# Fitting a nanobody to a YlbF family regulator

The nanobody covers a mostly helical surface of a YlbF family regulator from Gemmatimonadota, where hydrophobic patches lie among glutamates and an aspartate, next to a short acidic loop. All structures and binding outcomes here are computed predictions, not measurements.

Target sequence: MEMSDRDRIFERASEVGRLISQTAEYSYLRSAMRDIDGDEEARTRLDSIRELQEKLIGFLEREEEPPEDLRSELGRLSEEMQTSMRYQSLISAQANFDKLMERVHQSIAEGVKTGEQSRIILPT

Starting nanobody: QVQLQESGGGLVQPGGSLRLSCSASGSISSMHFVGWYRQALGKQRELVANISSDDRTLYIDSVKGRFTISRDNAKNMVYLQMNSLKPEDTAVYFCNAIKRGYSGPGLAKFYWGQGTQVTVSS

Predicted structure:
Amino acid sequence: MEMSDRDRIFERASEVGRLISQTAEYSYLRSAMRDIDGDEEARTRLDSIRELQEKLIGFLEREEEPPEDLRSELGRLSEEMQTSMRYQSLISAQANFDKLMERVHQSIAEGVKTGEQSRIILPT
Amino acid sequence: QVQLQESGGGLVQPGGSLRLSCSASGSISSMHFVGWYRQALGKQRELVANISSDDRTLYIDSVKGRFTISRDNAKNMVYLQMNSLKPEDTAVYFCNAIKRGYSGPGLAKFYWGQGTQVTVSS
């Protein structure tokens, strides 16, 4: 049975995922996450910060003023995070991984744009 | 890492105007939100104005109609035009930018400037 164009897209996406998993950026991110996961207090604090950030961002997306207590608690936890090398390592690893993913997204977008301009090329 | 630097603060009389500027060392256009917060002496930092990546704006009630947030993505600048200033607007004003991480365990990145003092008094 011949592979459909959709099946080829998913196959290529899986290949990209495997390559991403082999990058230094991914390895550093995994290492930083494992370091936090090995400390329950650190992991709980990270989860709290993530939850508060998502709540704050949700208010901004809805064009609503976030509650004062939400802003205070996020501020307090963020200050604690700034003094921890473990959290700073995670932030740095995340930033580098996000840059890689942004470049991957840009390459996909460029590929779509190029394919749109090649009207005489037909898939087999 | 994005660095934010505010300018344009100062002393102004009630009813006066100031325009705050925020210079970014990186791309503002890639931020999901950019905004201004303020912190009066002895108080917690509060939102003043926010602008999303699709130019939707949010103002707290106390500044609506008096303050205008804008940005210039080409220059990596964020502005806050403050009109009809009142003594209660006296605070340190901070530029802020927020970038969401990609899916997974990532935290959103909150960037803050050093702040610029705005003082409204006769």
């Amino acid at each position: 049975m011949e592979m459909s164009d959709r099946d080829r897209i998913f196959e290529r996406a899986s290949e990209v995922g495997r390559l991403i998993s082999q990058t230094a950026e991914y390895s550093y991110l995994r290492s930083a996450m494992r370091d936090i996961d090995g400390d329950e207090e650190a992991r709980t604090r990270l989860d709290s910060i993530r939850e508060l950030q998502e709540k704050l961002i949700g208010f901004l997306e809805r064009e609503e003023e976030p509650p004062e207590d939400l802003r205070s608690e996020l501020g307090r936890l963020s200050e604690e995070m700034q003094t921890s090398m473990r959290y700073q390592s995670l932030i740095s690893a995340q930033a580098n991984f996000d840059k890689l993913m942004e470049r991957v997204h840009q390459s996909i977008a460029e590929g779509v744009k190029t394919g749109e301009q090649s009207r005489i090329i037909l898939p087999t | 890492q994005v660095q934010l630097q505010e300018s344009g603060g100062g002393l102004v009389q009630p009813g006066g105007s100031l325009r705050l500027s925020c210079s970014a060392s990186g791309s503002i256009s890639s931020m999901h939100f950019v905004g201004w917060y303020r912190q009066a002496l002895g108080k917690q930092r509060e939102l003043v104005a926010n602008i999303s990546s699709d130019d939707r704006t949010l103002y707290i009630d106390s500044v609506k109609g008096r303050f205008t947030i804008s940005r210039d993505n080409a220059k990596n600048m964020v502005y806050l035009q403050m009109n009809s200033l009142k003594p209660e607007d006296t605070a340190v004003y901070f530029c802020n930018a927020i970038k969401r991480g990609y899916s997974g365990p990532g935290l959103a990145k909150f960037y803050w400037g050093q702040g610029t003092q705005v003082t409204v008094s006769s």

Numbering is sequential along each chain and follows no antibody scheme. The binder's CDR3 supplies most of the interface, setting Leu107 among target Leu46, Ile49 and Met81, while CDR1 and CDR2 cover the stretch from target Ile57 to Glu64. Each mutant is made from, and compared with, the current lead, initially the starting nanobody.

## 1. Position 56

Swapping binder arginine 56 to histidine is predicted to be harmless, and the lead stays as it is. The arginine forms a salt bridge with target Glu63 and a hydrogen bond to the Glu61 backbone. Histidine gives up both but hydrogen-bonds to Glu63, which may compensate.

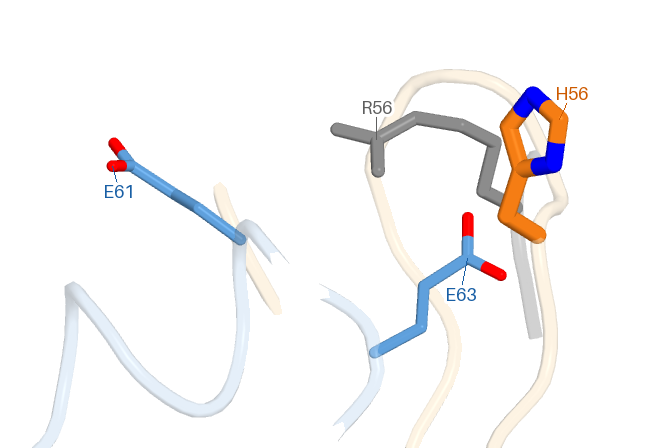
Arginine 56 to histidine, with the old side chain gray, the new one orange, and target Glu61 and Glu63 blue. The close-ups each come from a single predicted structure, whose polar contacts are dashed; only those that persist from model to model count as bonds in the text.

## 2. Positions 33 and 102

With binder phenylalanine 33 to isoleucine and tyrosine 102 to leucine, predicted binding is weaker. In the lead, Phe33 covers target Ile57, Leu60 and Glu61, and Tyr102 lies against target Asp98, Met101 and Glu102. The mutant cannot be placed reliably, so either lost ring could be responsible.

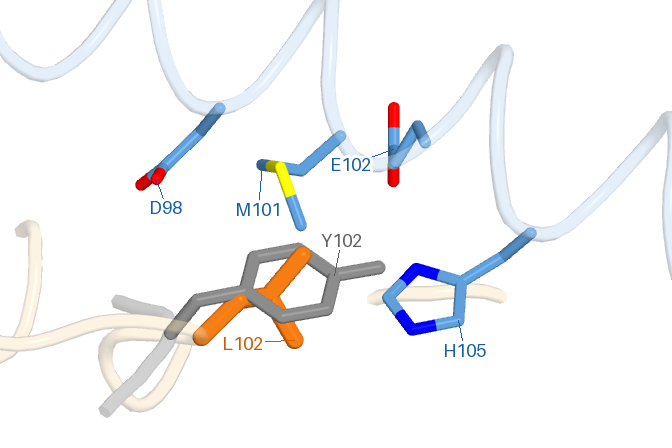
Tyrosine 102 to leucine, beside target Asp98, Met101, Glu102 and His105.

## 3. Positions 56 and 100

Changing binder arginine 56 to tyrosine and arginine 100 to isoleucine is expected to reduce affinity. The new side chains still touch target Glu63 and Ile57, respectively, but the salt bridges to Glu54, Glu61 and Glu63 disappear. Removing positive charge from so acidic a surface is the likely cost.

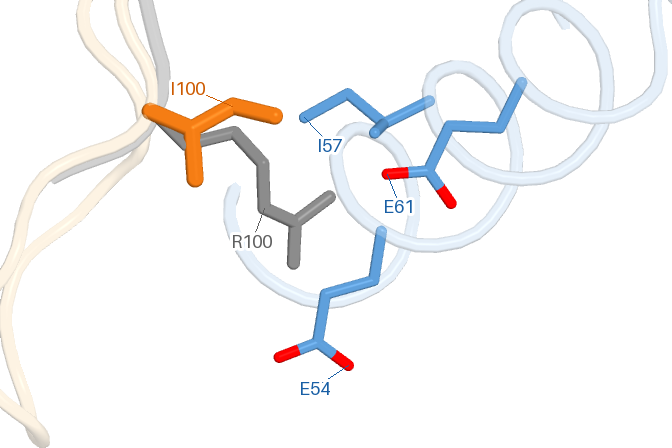
Arginine 100 to isoleucine, with target Glu54, Ile57 and Glu61.

## 4. Positions 56 and 107

The mutant carrying arginine 56 to asparagine and leucine 107 to glutamine is predicted to bind more weakly. Its placement is uncertain. Binder Leu107 normally occupies a largely hydrophobic pocket where a polar amide would probably be costly to bury, though the arginine's lost salt bridge may also matter.

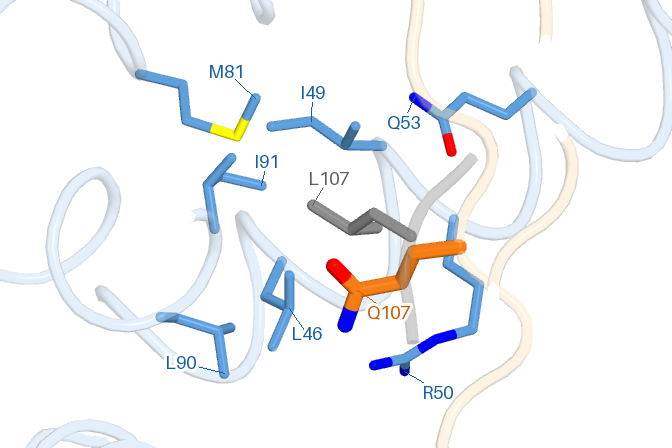
Leucine 107 to glutamine, overlaid on the earlier pose among target Leu46, Ile49, Arg50, Gln53 and Met81.

## 5. Positions 107 and 108

Together, binder leucine 107 to phenylalanine and alanine 108 to valine are expected to hurt. Phe107 leaves the pocket for target Gln94, and Val108 touches target Ile57 instead of making alanine's backbone hydrogen bond to Gln53. Hydrogen bonds to target Arg50 and Ser72 also go, suggesting that the added bulk shifts the binder.

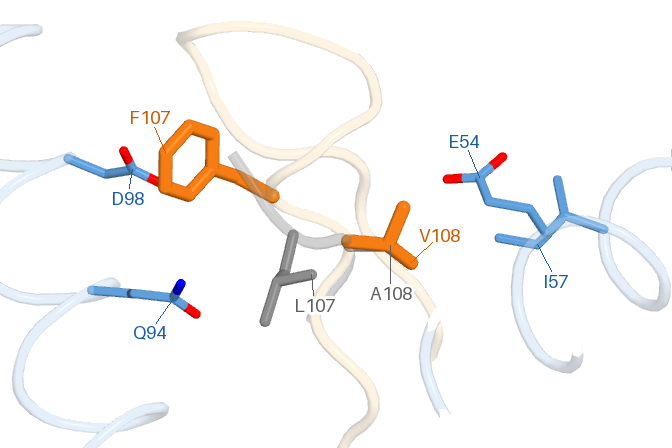
Leucine 107 to phenylalanine and alanine 108 to valine near target Glu54, Ile57, Gln94 and Asp98, with the old binder overlaid on the new pose.

## 6. Positions 50, 58 and 101

The binder swaps asparagine 50 to alanine, leucine 58 to aspartate and glycine 101 to proline are jointly predicted to be harmful. In the lead, these positions respectively meet target Leu60, rest against Glu63 and Glu64, and graze Asp98. Aspartate could be repelled by those glutamates, but without a dependable structure or separate swaps, that remains a guess.

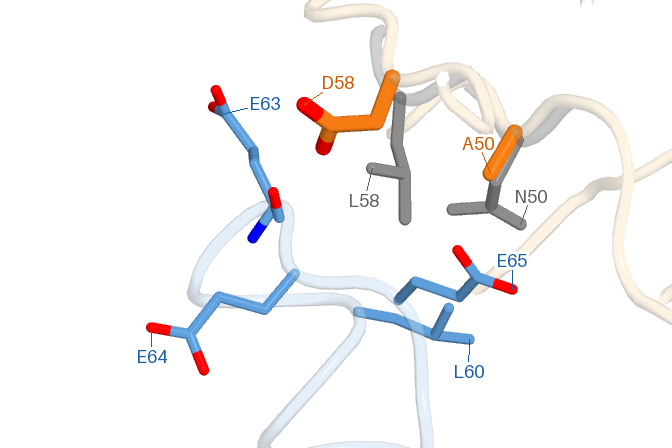
Leucine 58 to aspartate and asparagine 50 to alanine, overlaid on the earlier pose beside target Leu60, Glu63, Glu64 and Glu65.

## 7. Positions 56 and 107

Binder arginine 56 to lysine with leucine 107 to valine is expected to reduce affinity. Lysine keeps the charge but not the salt bridge to target Glu63. Valine retains target Leu46 and Arg50 and adds a backbone hydrogen bond to Gln94, yet loses Ile49, Gln53 and Met81. It seems too short to fill the pocket, although either swap could contribute.

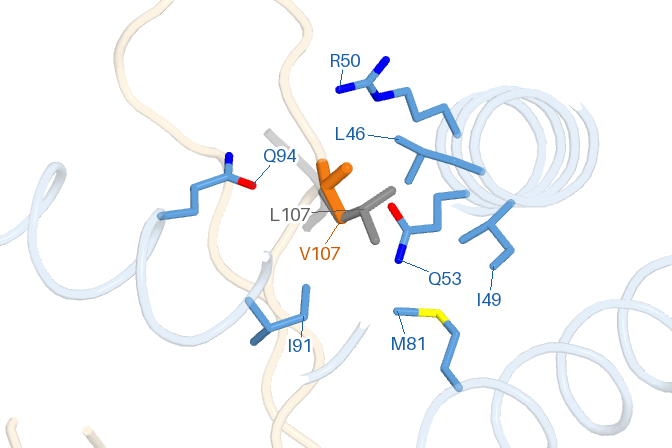
Leucine 107 to valine, among target Leu46, Ile49, Arg50, Met81 and Gln94.

## 8. Position 33

After the single binder swap of phenylalanine 33 to valine, predicted binding is weaker. The new contacts are uncertain, but a small branched side chain probably cannot span target Ile57, Leu60 and Glu61 as the ring does. That reading also fits the earlier mutant with isoleucine here.

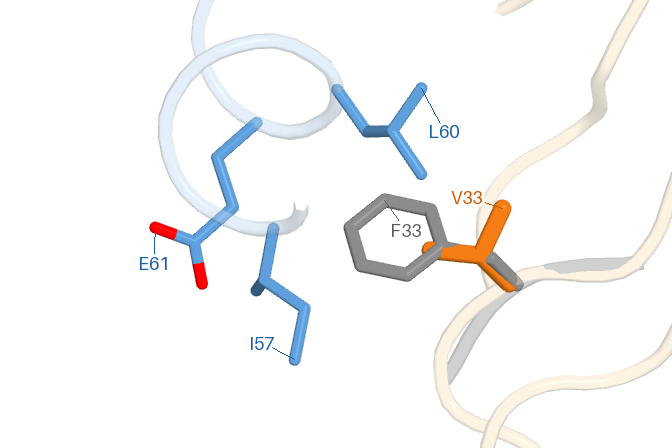
Phenylalanine 33 to valine, overlaid on the earlier pose against target Ile57, Leu60 and Glu61.

## 9. Position 98

Changing binder isoleucine 98 to glutamine is expected to hurt badly. The isoleucine rests against target Ile57, on the patch that binder Phe33 also covers. No trustworthy arrangement emerges for the mutant, but glutamine would plausibly shed water here without finding hydrogen-bond partners in return.

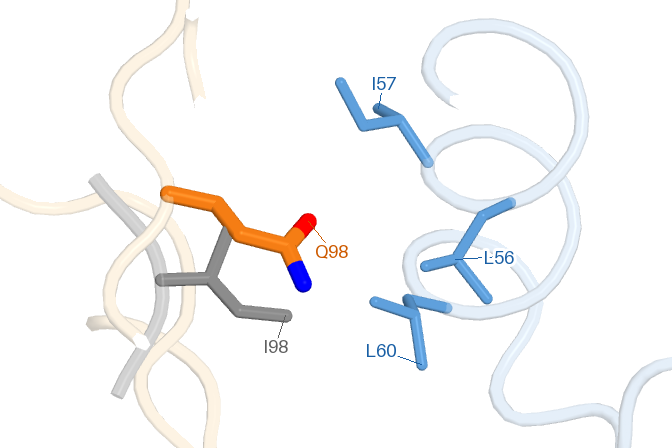
Isoleucine 98 to glutamine, facing target Leu56, Ile57 and Leu60.

## 10. Position 104

Binder glycine 104 to proline is predicted to be helpful, and this mutant becomes the current lead. Glycine has no consistent partner, and proline only brushes target Leu29 and Gln94. Nearby, binder Tyr102 and Ser103 gain hydrogen bonds to target Asp98, while the tyrosine loses some packing and binder Lys99 loses its salt bridge to target Glu102. Proline restricts the backbone, so the benefit may come from shaping the loop.

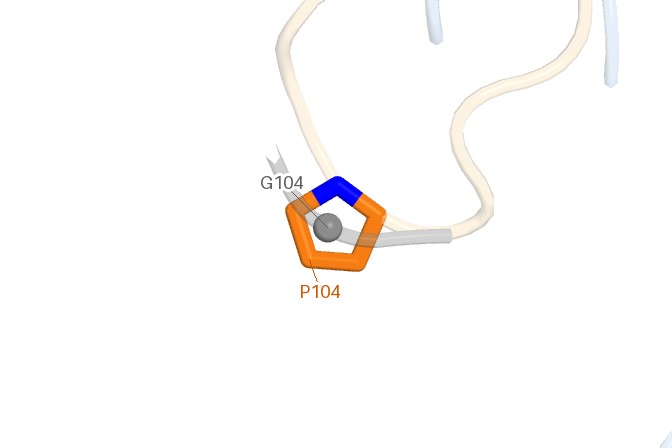
Glycine 104 to proline, with no target residue near enough to draw.

## 11. Positions 101 and 109

Adding binder glycine 101 to serine and lysine 109 to serine is expected to enhance affinity, and both swaps carry forward. Where glycine only skims the surface, Ser101 lies against target Gln94 and hydrogen-bonds to Asp98, as neighbouring backbone bonds to that aspartate lapse. Ser109 gives up the lysine's contact with target Ile91. The hydroxyl at 101 is a tempting explanation, but neither swap is tested alone.

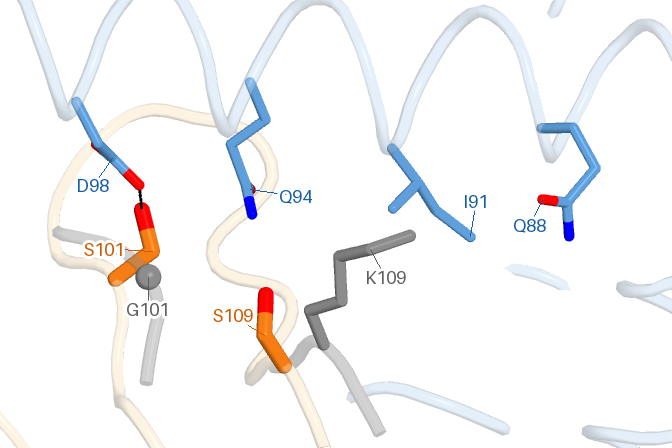
Glycine 101 to serine and lysine 109 to serine, with target Gln88, Ile91, Gln94 and Asp98.

## 12. Position 105

Swapping binder proline 105 to glycine leaves predicted binding about the same, so the lead stands. The ring's contacts with target Leu46, Leu90 and Gln94 vanish, but the backbone hydrogen bond to Arg50 survives. Binder Tyr102 settles back against target Asp98 and Met101, perhaps offsetting the loss.

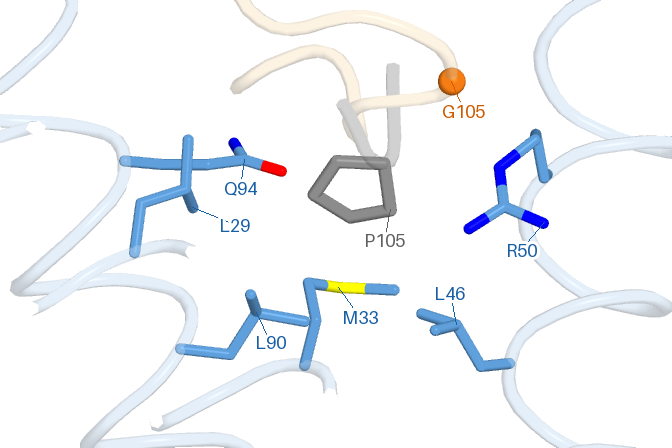
Proline 105 to glycine, near target Leu46, Arg50, Leu90 and Gln94.

## 13. Positions 103, 104 and 105

Binder serine 103 to phenylalanine, proline 104 to alanine and proline 105 to asparagine are together predicted to be neutral, and are not kept. Phe103 trades serine's hydrogen bond to target Asp98 for contact with Leu29 and Met33. Ala104 has no steady partner, and Asn105 keeps only the backbone bond to target Arg50. Gains and losses may simply cancel.

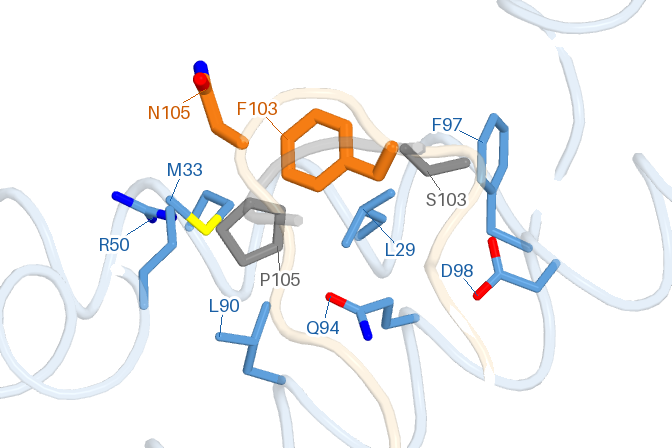
Serine 103 to phenylalanine and proline 105 to asparagine, with target Leu29, Met33, Arg50, Phe97 and Asp98.

## 14. Positions 57, 103 and 105

With threonine 57 to isoleucine, serine 103 to alanine and proline 105 to glycine, the nanobody is predicted to bind more tightly and becomes the current lead. Binder position 57 grazes target Glu63 either way. Ala103 exchanges target Phe97 and Asp98 for Leu29, while Gly105 keeps the backbone bond to target Arg50. Binder Tyr102 now meets target Phe97 and Asp98, bonding to the latter through its backbone. Smaller neighbours may let the tyrosine seat better, though glycine alone makes no clear difference.

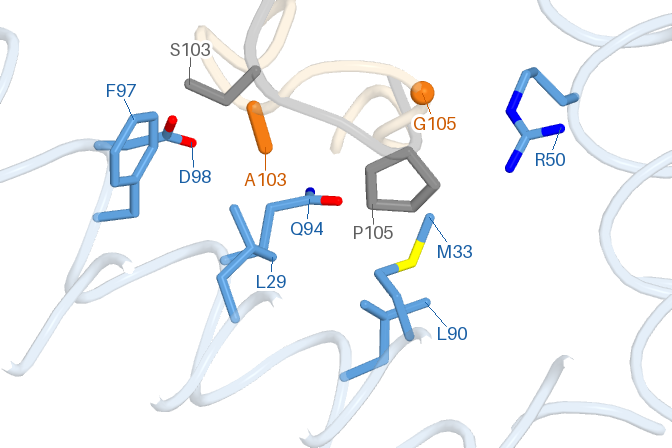
Proline 105 to glycine and serine 103 to alanine, beside target Leu29, Arg50, Phe97 and Asp98.

## 15. Positions 101 and 107

Binder serine 101 to aspartate with leucine 107 to tryptophan makes predicted binding far weaker, and neither swap is kept. Asp101 replaces a hydrogen bond to target Asp98 with a nearby like charge. Trp107 reaches target Tyr87 and Leu90 but loses Gln53 and Met81, and binder Tyr102 leaves target Phe97. Repulsion and crowding are both plausible, despite tryptophan's extensive contacts.

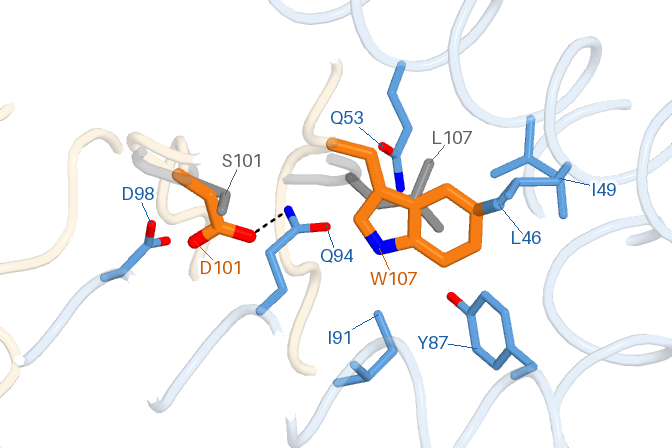
Leucine 107 to tryptophan and serine 101 to aspartate, among target Leu46, Ile49, Tyr87, Gln94 and Asp98.

## What this target wants

The best design is mutant 14, predicted to bind far more tightly than the start, with a confidently modelled interface. It carries Ile57, Ser101, Ala103, Pro104, Gly105 and Ser109 as its changes.

Final nanobody: QVQLQESGGGLVQPGGSLRLSCSASGSISSMHFVGWYRQALGKQRELVANISSDDRILYIDSVKGRFTISRDNAKNMVYLQMNSLKPEDTAVYFCNAIKRSYAPGGLASFYWGQGTQVTVSS

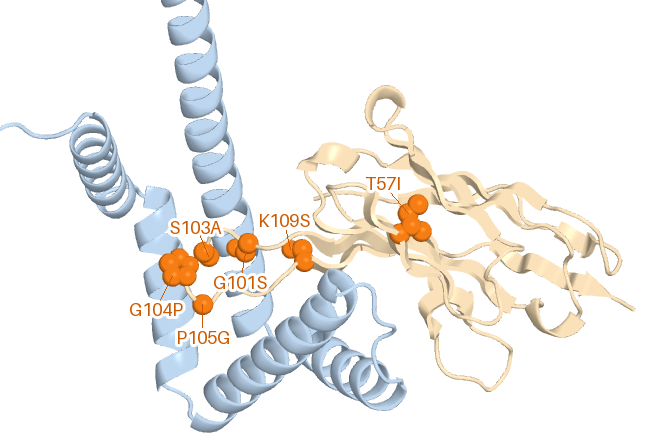
The final complex, with the target pale blue, the binder pale orange and side chains that differ from the start as orange spheres.

The predictions favor keeping the binder's hydrophobic anchors: an aromatic ring at 33 and isoleucine at 98 over target Ile57, and leucine at 107 in the pocket around target Leu46, Ile49 and Met81. Every replacement of that leucine fares worse, though always alongside another swap. Binder Phe110, never varied, covers target Leu56 and Leu74.

Facing the target's glutamates, they favor arginine at binder position 100 and accept arginine or histidine at 56. The predicted gains mostly accompany changes in CDR3, with proline at 104, small residues at 103 and 105, and Ser101 and Tyr102 offering hydrogen bonds to target Asp98. The predictions argue against shrinking the anchors or making them polar, and more tentatively against overfilling the pocket or placing negative charge beside the target's acidic residues.